# Designing a minibinder for the arsR-type domain of MJ0774

A methionine on a helix of the target sits at the heart of this binding site, flanked by valines, an alanine and a leucine in a nonpolar stripe. The target is the HTH arsR-type domain of MJ0774, an uncharacterized transcriptional regulator from Methanocaldococcus jannaschii, and its partner is a helical minibinder of 83 residues. None of these binders has been made or tested, and all structures and binding effects are computed.

Target sequence: LTKIDEKVVKEAMHSLGISVGHQILNHLTPAQSEIVRAMAELGGSATVTQLAEYLKKSPSTIGTHLSDIYEMGYIYKEREGNNVYYKLSKELRDVLIGEDDELEM

Starting binder: SEDLAKILAEAGIDSKNFMEELKEIAKLFEDPEKGEEGAKKFAQLLAKYFPDRLKVVLEEFKKNNMPPQIVKGFKEEVEKILN

In silico complex, binder last:
């Protein structure tokens, strides 16, 4: 019973997190949405250079959009060696990629 | 969603009412101006069916980077329910 209650609550929270993810997507500009969706297609993490090459746009344009999305709190940054990776928030990852813990094993 | 209804039915919970309330709450969470209202309704839903989960869910909302108004509304309603 306790395990069933925990599972129900987790599924409810996941459903509400999906709703938050949709809220975020609906408030992005078309250009920001394109970048966030490209990040999802690249596995949820990307550098400015990777996104610029993927979307065939200048790194300057990509960097400006990423900075705006970052300031909104919808993506975050991590340094890995000499590169800065932008990563989707959980809510965006859940909506655009889905909850797939097995890919991270 | 189908899985949740089945889990609720196996637990003996009125899955129709629970799912209908959760859908209303989800719509509120999608509206940037109604997140606080949605969070209070979610706390009330949990108090009705899973009261021992209120504090755990609050900590999960803080961890999951939920919008501030959602965390605020949930926290305030939990405090009201438990006091």
């Amino acid at each position: 019973l306790t395990k069933i209650d925990e599972k129900v609550v987790k599924e409810a929270m996941h459903s509400l997190g999906i709703s938050v993810g949709h809220q975020i997507l609906n408030h992005l500009t078309p250009a920001q949405s394109e970048i966030v969706r490209a990040m999802a297609e690249l596995g949820g993490s990307a550098t400015v250079t990777q996104l610029a090459e993927y979307l065939k746009k200048s790194p300057s344009t990509i960097g400006t959009h990423l900075s705006d999305i970052y300031e909104m709190g919808y993506i975050y940054k991590e340094r890995e060696g000499n590169n800065v990776y932008y990563k989707l928030s959980k809510e965006l990852r859940d909506v655009l990629i889905g909850e797939d813990d097995e890919l991270e094993m | 969603s189908e899985d949740l209804a089945k889990i609720l039915a196996e637990a003996g919970i009125d899955s129709k009412n629970f799912m209908e309330e959760l859908k209303e709450i989800a719509k509120l969470f999608e509206d940037p101006e109604k997140g606080e209202e949605g969070a209070k309704k979610f706390a009330q839903l949990l108090a009705k069916y899973f009261p021992d989960r209120l504090k755990v869910v609050l900590e999960e909302f803080k961890k999951n980077n939920m919008p501030p108004q959602i965390v605020k509304g949930f926290k305030e309603e939990v405090e009201k329910i438990l006091n």

Each design is built on the best design so far and compared with it. Substituted residues always belong to the binder, and the residues they touch belong to the target.

## The target's N-terminal end and nonpolar stripe

How does Ala5Leu/Phe50Asp/Arg53Leu affect complex formation? Ala5 has no steady contact, Phe50 rests on target Asp5, Val8 and Val9, and Arg53 lies against Glu6 and Val9 while hydrogen bonding to the Thr2 backbone.

Prediction: Complex formation is disfavoured, and the starting design stays. No reliable model of the complex emerges. Trading an aromatic ring for a carboxylate beside two valines and an aspartate is a plausible cause, although the other substitutions may contribute.

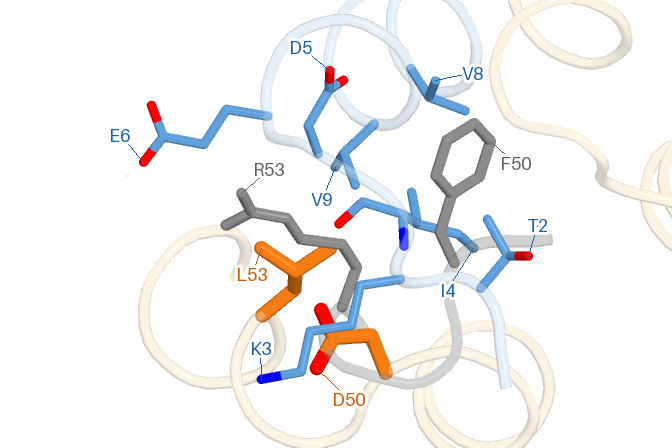
Arg53Leu and Phe50Asp near target Thr2, Asp5, Glu6, Val8 and Val9, with old side chains gray, new ones orange and target residues blue. Only one of the repeated predictions is pictured each time, with dashes for its possible hydrogen bonds; the text follows the consensus of the predictions, so the two can differ.

What does Ile7Leu/Gly35Leu/Arg53Met do to binding? Ile7 touches target Ile4, Lys7 and Val8, Gly35 has no steady partner, and Arg53 meets Thr2, Glu6 and Val9.

Prediction: Improvement, and all three substitutions carry forward. Leu7 keeps the same partners, Leu35 grazes target Gln23, and Met53 gives up the hydrogen bond but lies against Leu1, Glu6 and Val9. Binder Glu10 and Ala11 also reach Ile4. Fuller nonpolar coverage of the target's N-terminal end may explain the gain.

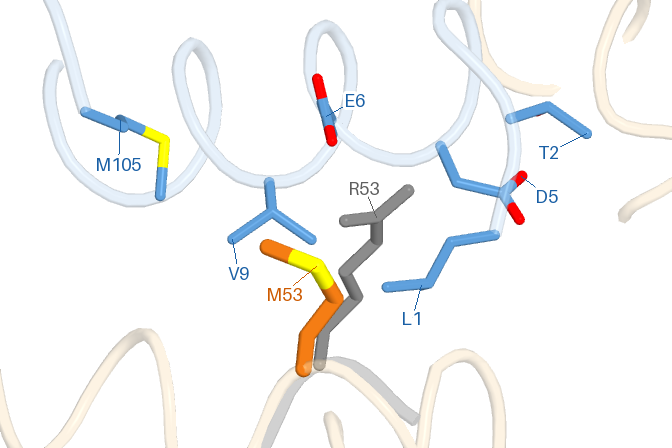
Arg53Met beside target Leu1, Thr2, Glu6 and Val9.

Is Ser1His/Glu30Gln predicted to be worse at binding than the best design so far? Ser1 touches target Asp101 and hydrogen bonds to it through its backbone, while Glu30 rests on Ser19.

Prediction: No, they are comparable, and neither substitution is kept. His1 hydrogen bonds to target Glu11 and Gln30 stays on Ser19, while contacts with Leu1 and a bond to Gln23 disappear. The exchanges seem to balance.

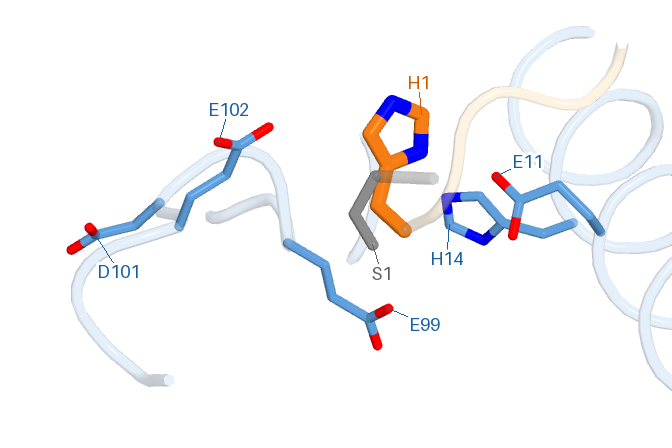
Ser1His with target Glu11, His14 and Asp101.

Is Asp3Glu/Ala26Lys/Phe29Leu a help, a hindrance or neither? Asp3 has no steady contact, the Ala26 backbone bonds to target Ser19, and Phe29 covers Leu16 and Val20 with a backbone hydrogen bond to Gln23.

Prediction: Neither, really, so the design is set aside. Lys26 hydrogen bonds to target Ser15, and Leu29 still covers Leu16 and Val20, suggesting that this patch does not require a ring. Glu3 approaches the like charge of Glu11, which could offset a gain.

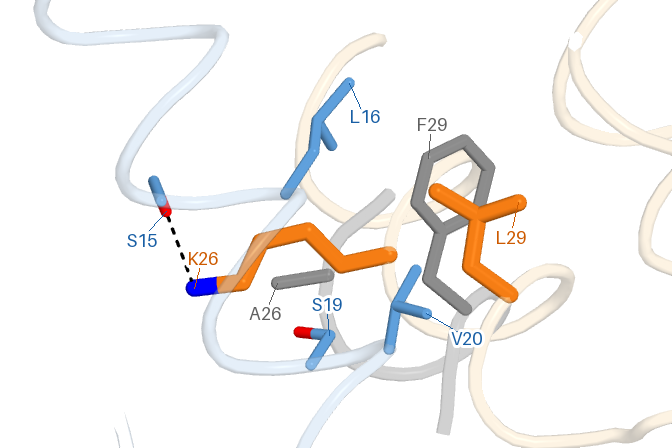
Phe29Leu and Ala26Lys facing target Ser15, Leu16, Ser19 and Val20.

What happens to complex formation with Leu8Phe/Pro32Asn? Leu8 sits on target Val8, and Pro32, in a loop, leans against Gln23 and His27.

Prediction: It is disfavoured, and the pair is dropped. Both positions keep their partners, and Asn32 adds a hydrogen bond to Gln23. However, binder Leu7 and Ala11 leave Ile4, and Phe29 loses its bond to Gln23. The larger ring may displace the binder's first helix, or the loop may miss proline's rigidity.

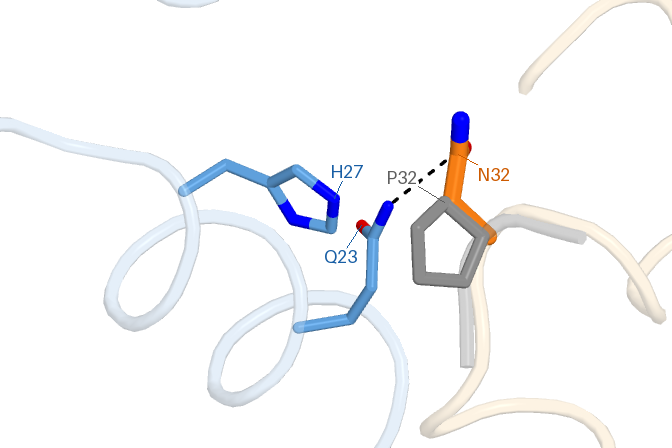
Pro32Asn next to target Gln23 and His27.

Which word describes the binding effect of Leu22Ile/Phe29Leu/Phe42Tyr? All three original residues touch target Leu16, with Leu22 also on Ala12, Phe29 on Val20 and Gln23, and Phe42 on Met13.

Prediction: Decline, and a large one, so nothing is kept. The binder cannot be placed with confidence. Since Phe29Leu is tolerated in an earlier design, suspicion falls on the tyrosine hydroxyl entering a nonpolar patch, or on isoleucine's branching close to the helix backbone.

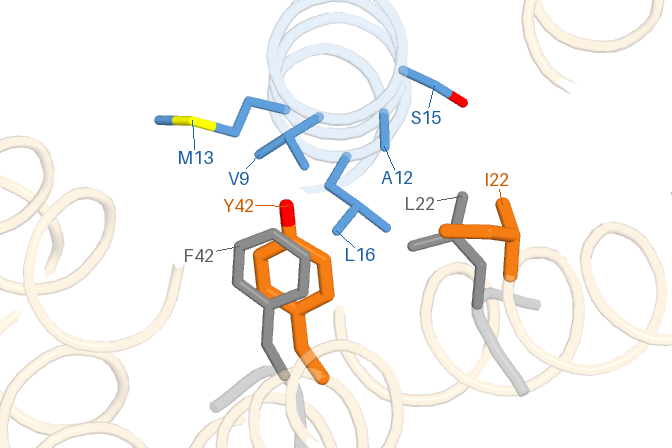
Phe42Tyr and Leu22Ile around target Ala12, Met13 and Leu16.

## The loop before binder helix 5 and the neighbouring helices

Is Pro67Val/Pro68Lys predicted to bind less well than the best design so far? Pro67 only brushes target Val20, and Pro68, at the start of helix 5, has no steady contact.

Prediction: No, it is expected to bind far better, and both substitutions carry forward. Val67 meets target Tyr74 and Glu91, with a backbone hydrogen bond to the latter. Lys68 bonds to Tyr70, touches Tyr76 and pairs backbone to backbone with Gly73. Proline has no amide hydrogen to donate, so replacing it probably frees this segment to bond with the target's loops.

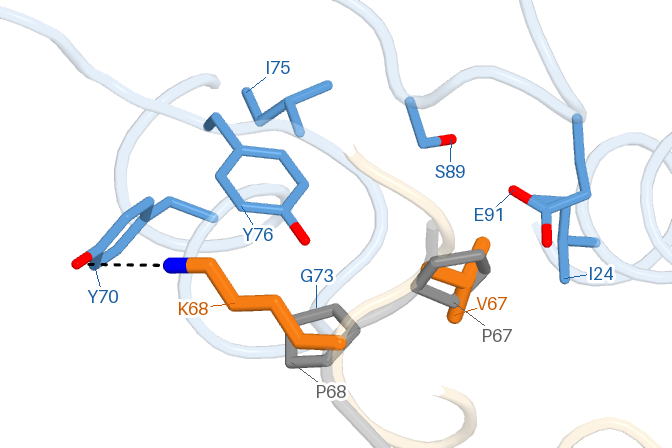
Pro67Val and Pro68Lys near target Tyr70, Gly73, Tyr76 and Glu91, with the old binder overlaid on the new pose.

What is the verdict on Asp3Glu/Ala26Lys/Ala39Gly: help, hindrance or neither? Ala26 grazes target Leu16, while Asp3 and Ala39 lack steady partners.

Prediction: Neither, and the design is left behind. Lys26 again bonds to target Ser15, while Glu3 and Gly39 make no lasting contact. A hydrogen bond at the rim competes with water, which may be why it adds little.

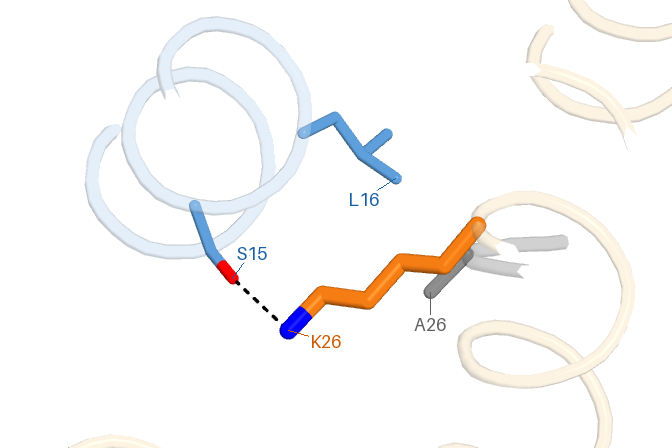
Ala26Lys beside target Ser15 and Leu16.

How does complex formation respond to Leu4Ile/Met53Leu? Leu4 touches target Val8 and Glu11, and Met53 lies along Leu1, Glu6 and Val9.

Prediction: It is essentially unaffected, and the pair is not retained. Binder Ile4 keeps only Glu11, while Leu53 holds the methionine's partners and adds Asp5. Similar nonpolar side chains appear interchangeable here.

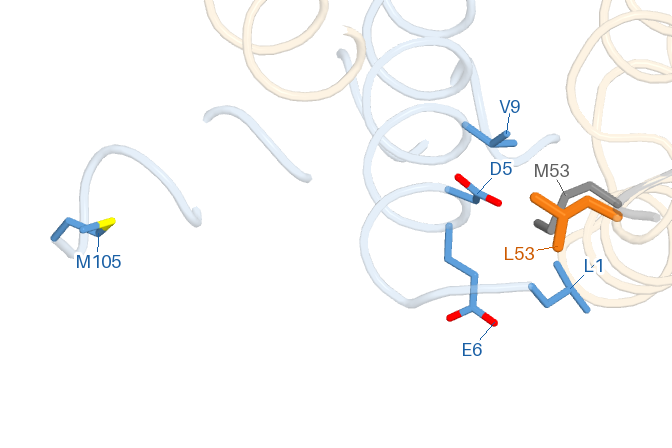
Met53Leu among target Leu1, Asp5, Glu6 and Val9.

What follows for binding from Phe50Met/Asp52Tyr/Lys68Phe? Phe50 covers target Asp5, Val8 and Val9, Asp52 touches Leu1, and Lys68 engages Tyr70, Gly73 and Tyr76.

Prediction: Decline, a steep one, and the design is discarded. The modelled complex is too uncertain to read contacts from. This is another setback involving Phe50, which suggests that its ring matters, though the substitution is not isolated.

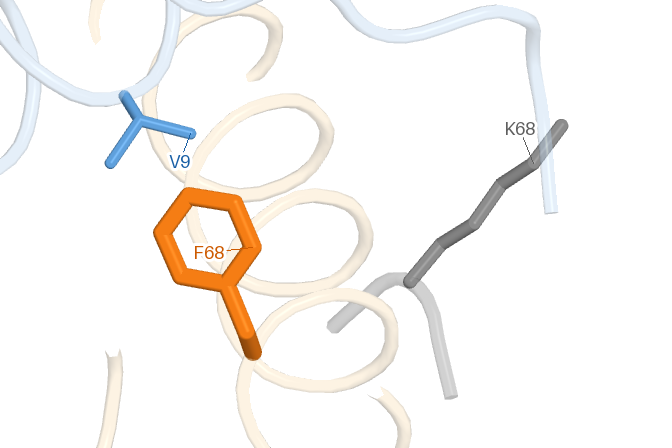
Lys68Phe with target Val9, the old binder overlaid on the new pose.

Is Leu4Ser/Glu30Lys/Leu35Gly expected to be a poorer binder than the best design so far? Leu4 rests on target Val8 and Glu11, Glu30 skims Ser19 and Gln23, and Leu35 now touches Val20.

Prediction: No, they are about equal, and nothing carries forward. Ser4 only grazes target Glu11, Lys30 skims the same pair as before, and Gly35 loses contact. Binder Ser15 gains a hydrogen bond to Asp5 and contact with Val8, perhaps compensating for lost packing along the first helix.

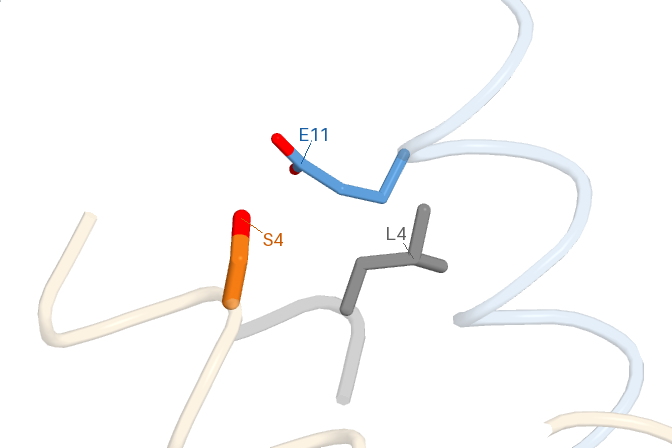
Leu4Ser near target Glu11, the old binder overlaid on the new pose.

Would Glu33Lys/Phe61Trp help binding, hinder it or do neither? Glu33 has no steady partner, and Phe61 presses on target Met13.

Prediction: Neither, so the best design so far stands. Lys33 remains unengaged and Trp61 sits on Met13. The flexible methionine seems to accommodate either aromatic ring without rewarding the extra size.

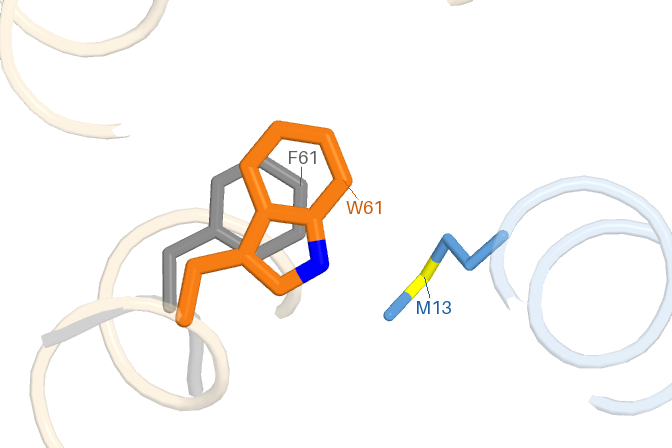
Phe61Trp against target Met13.

What is the effect of Pro32Ile/Val67Gln/Lys68Phe on complex formation? Pro32 touches target Gln23 and His27, Val67 meets Tyr74 and Glu91, and Lys68 reaches Tyr70, Gly73 and Tyr76.

Prediction: It is strongly disfavoured, and the design is dropped. Ile32 trades His27 for Ile24 and Tyr74. Gln67 and Phe68 preserve the backbone bonds to Glu91 and Gly73, and Gln67 adds a bond to Gly73, but neither touches the target's tyrosines. Backbone bonds alone seem insufficient, and the loss of valine's packing or proline's stiffness could be responsible.

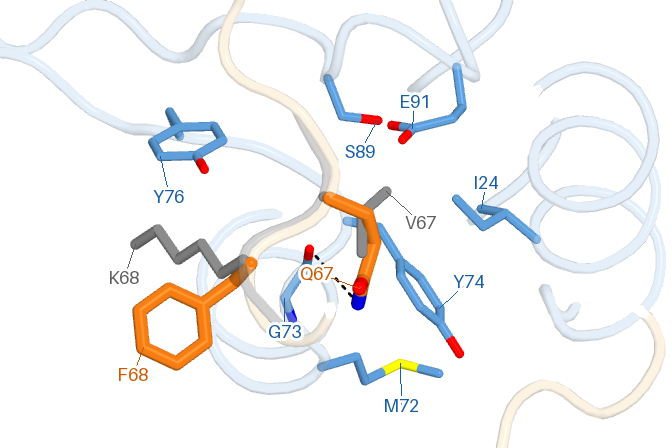
Val67Gln and Lys68Phe by target Gly73, Tyr74, Tyr76 and Glu91.

What verdict sums up binding after Phe50Val/Lys63Arg/Asn65Trp? Phe50 covers target Asp5, Val8 and Val9, Lys63 forms a salt bridge with Glu104, and Asn65 touches Tyr76 while pairing with the Lys90 backbone.

Prediction: Decline, by a wide margin, and none is kept. The binder shifts: Val50 touches only target Ile4, Arg63 has no steady partner, and Trp65 lies against Met13, Gly17, Lys90 and Glu91 without the backbone pairing. Shrinking one anchor while adding bulk elsewhere may unseat the interface.

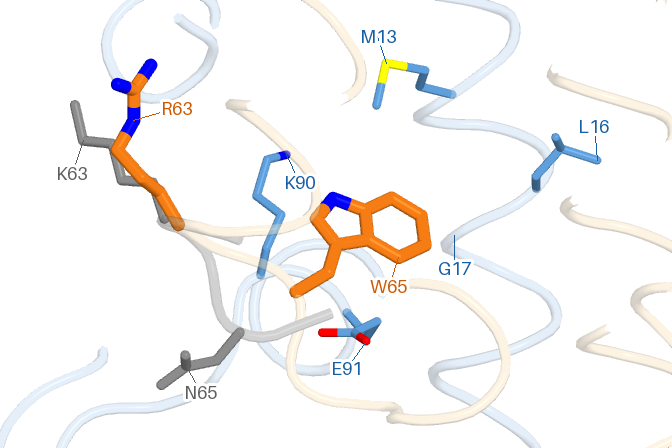
Asn65Trp and Lys63Arg with target Met13, Gly17, Lys90 and Glu91, the old binder overlaid on the new pose.

## The flanks around target Glu11 and Gly73

Is Asp3Glu/Phe29Leu/Gln69Phe predicted to be worse at binding than the best design so far? Asp3 lacks a steady contact, Phe29 covers target Leu16 and Val20, and Gln69 hydrogen bonds to the Met72 backbone.

Prediction: No, it is slightly better, and all three carry forward. Glu3 touches target Glu11, Leu29 keeps both partners and adds a backbone bond to Gln23, and Phe69 lies over Met72 and Gly73. The other two substitutions bring no gain in an earlier combination, so the ring's nonpolar contact is a plausible but unproven source.

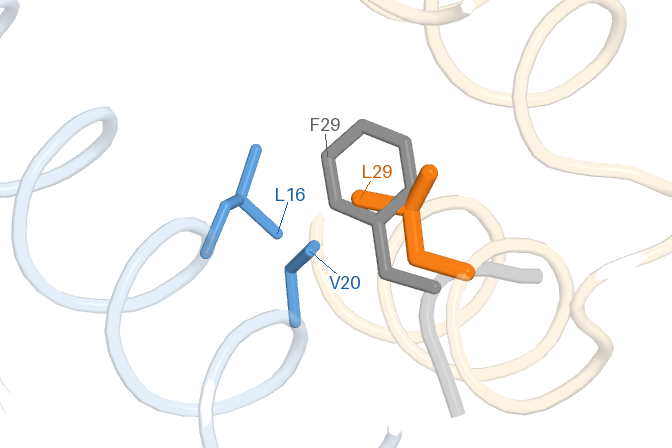
Phe29Leu against target Leu16 and Val20.

Does Glu3Tyr/Met53Trp/Asn64Gln count as a help, a hindrance or neither? Glu3 touches target Glu11, Met53 meets Leu1, Glu6 and Val9, and Asn64 rests on Lys90 with a backbone bond to Arg93.

Prediction: Neither, really, and the design is not adopted. Tyr3 stays on Glu11, Trp53 keeps Glu6 and Val9 but loses Leu1, and Gln64 adds a hydrogen bond to Arg93. Contacts lost at target Gln23 may cancel any benefit.

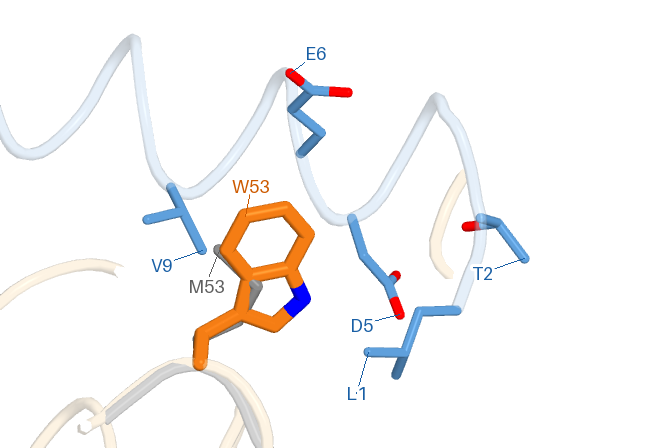
Met53Trp near target Leu1, Glu6 and Val9.

How does complex formation fare with Ala11Ser/Lys68Phe? Ala11 touches target Ile4, and Lys68 now engages only Gly73, through packing and a bond between backbones.

Prediction: It is about unchanged, and neither substitution is kept. Ser11 brushes target Ile4, Asp5 and Val8, and Phe68 retains the Gly73 interactions. In this setting, lysine's charge appears dispensable.

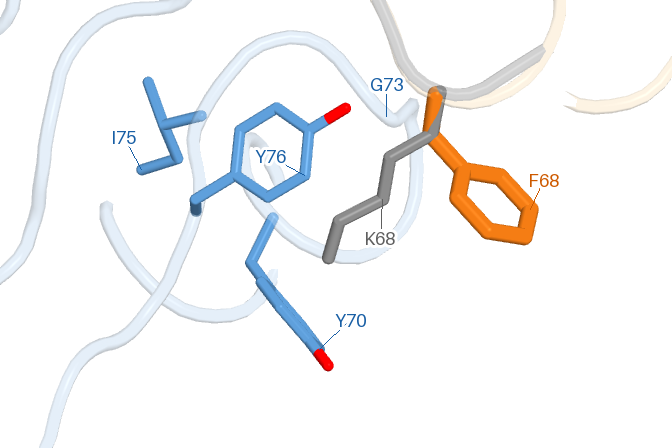
Lys68Phe beside target Tyr70, Gly73 and Tyr76.

What is the binding consequence of Leu7Glu/Lys68Ala? Leu7 lies against target Ile4, Lys7 and Val8, and Lys68 pairs with Gly73.

Prediction: Decline, so the pair is rejected. Ala68 holds on to Gly73, though binder Phe69 leaves Met72. Glu7 forms a salt bridge with target Lys7 but abandons Ile4 and Val8 and sits near the negative Glu11. The salt bridge probably cannot repay the lost nonpolar packing and added repulsion.

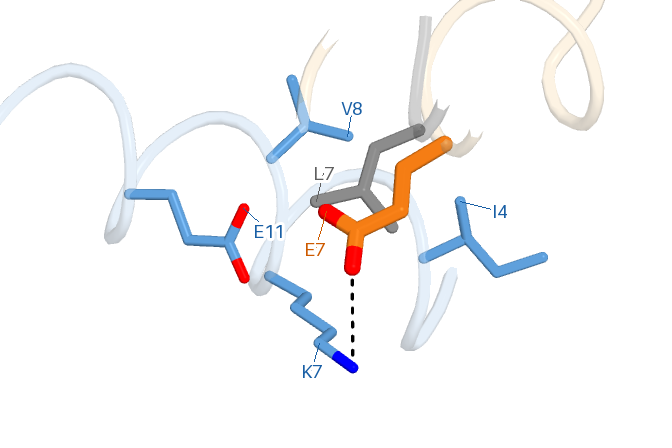
Leu7Glu among target Ile4, Lys7, Val8 and Glu11.

Is Glu2Ser/Ala26Lys/Val67Pro predicted to bind less well than the best design so far? Glu2 has no steady partner, Ala26 grazes target Leu16 and Ser19, and Val67 touches Glu91 and bonds to it through its backbone.

Prediction: Yes, far less well, and the design is dropped. Ser2 stays unengaged, Lys26 bonds to target Ser15 and Ser19, and Pro67 leaves Glu91 for Val20. Because Ala26Lys is tolerated elsewhere, proline and the missing backbone bond are the likeliest cause.

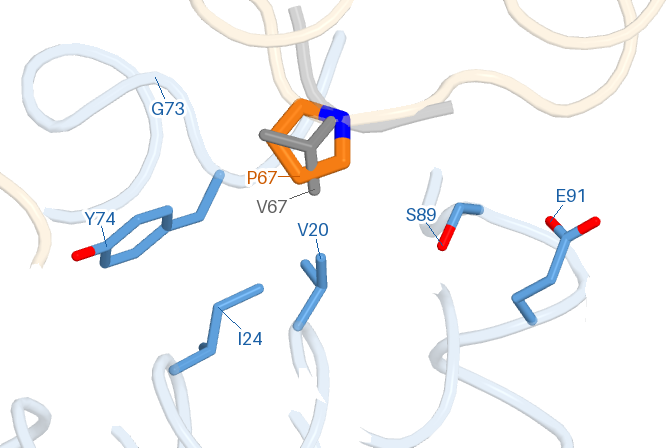
Val67Pro with target Val20, Tyr74 and Glu91.

## The whole interface

The best design overall carries Asp3Glu/Ile7Leu/Phe29Leu/Gly35Leu/Arg53Met/Pro67Val/Pro68Lys/Gln69Phe. It is predicted to bind far better than the starting design, and its interface is modelled with confidence.

Its sequence: SEELAKLLAEAGIDSKNFMEELKEIAKLLEDPEKLEEGAKKFAQLLAKYFPDMLKVVLEEFKKNNMVKFIVKGFKEEVEKILN

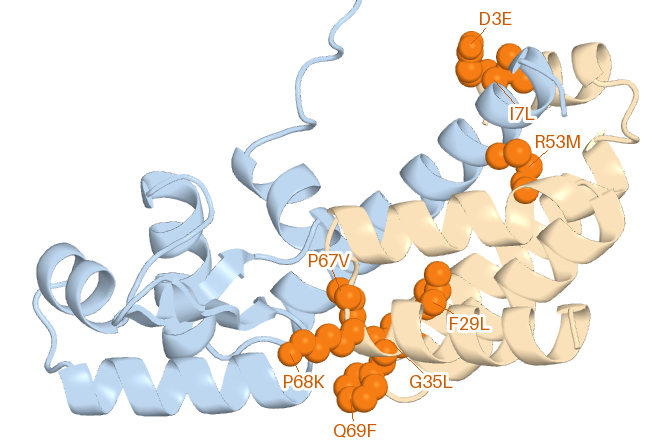
The whole complex, with the target pale blue, the binder pale orange and side chains that differ from the start as orange spheres.

What does this target want from a binder? The predictions favour continuous nonpolar cover over its helical stripe: binder Leu7 on target Ile4 and Val8, Phe50 on Val8 and Val9, Leu22 and Phe42 around Leu16, and an aromatic residue at position 61 on Met13. Binder position 29 accepts leucine or phenylalanine, and position 53 accepts methionine, leucine or tryptophan.

They also favour a binder segment from position 64 to 68 whose backbone can hydrogen bond to target Gly73, Tyr76, Lys90, Glu91 and Arg93. Valine does best among the residues tried at 67, position 68 can hold lysine or phenylalanine in the best design, and phenylalanine at 69 may add a little against target Met72.

Since the substitutions come in groups, the warnings are inferences. The predictions argue against proline or glutamine at binder position 67, a negative charge at 7, bulk at 65, replacing Phe50 or Pro32, and disturbing the Leu22 and Phe42 pair. Extra polar contacts at the rim bring little predicted benefit, especially when they cost nonpolar packing.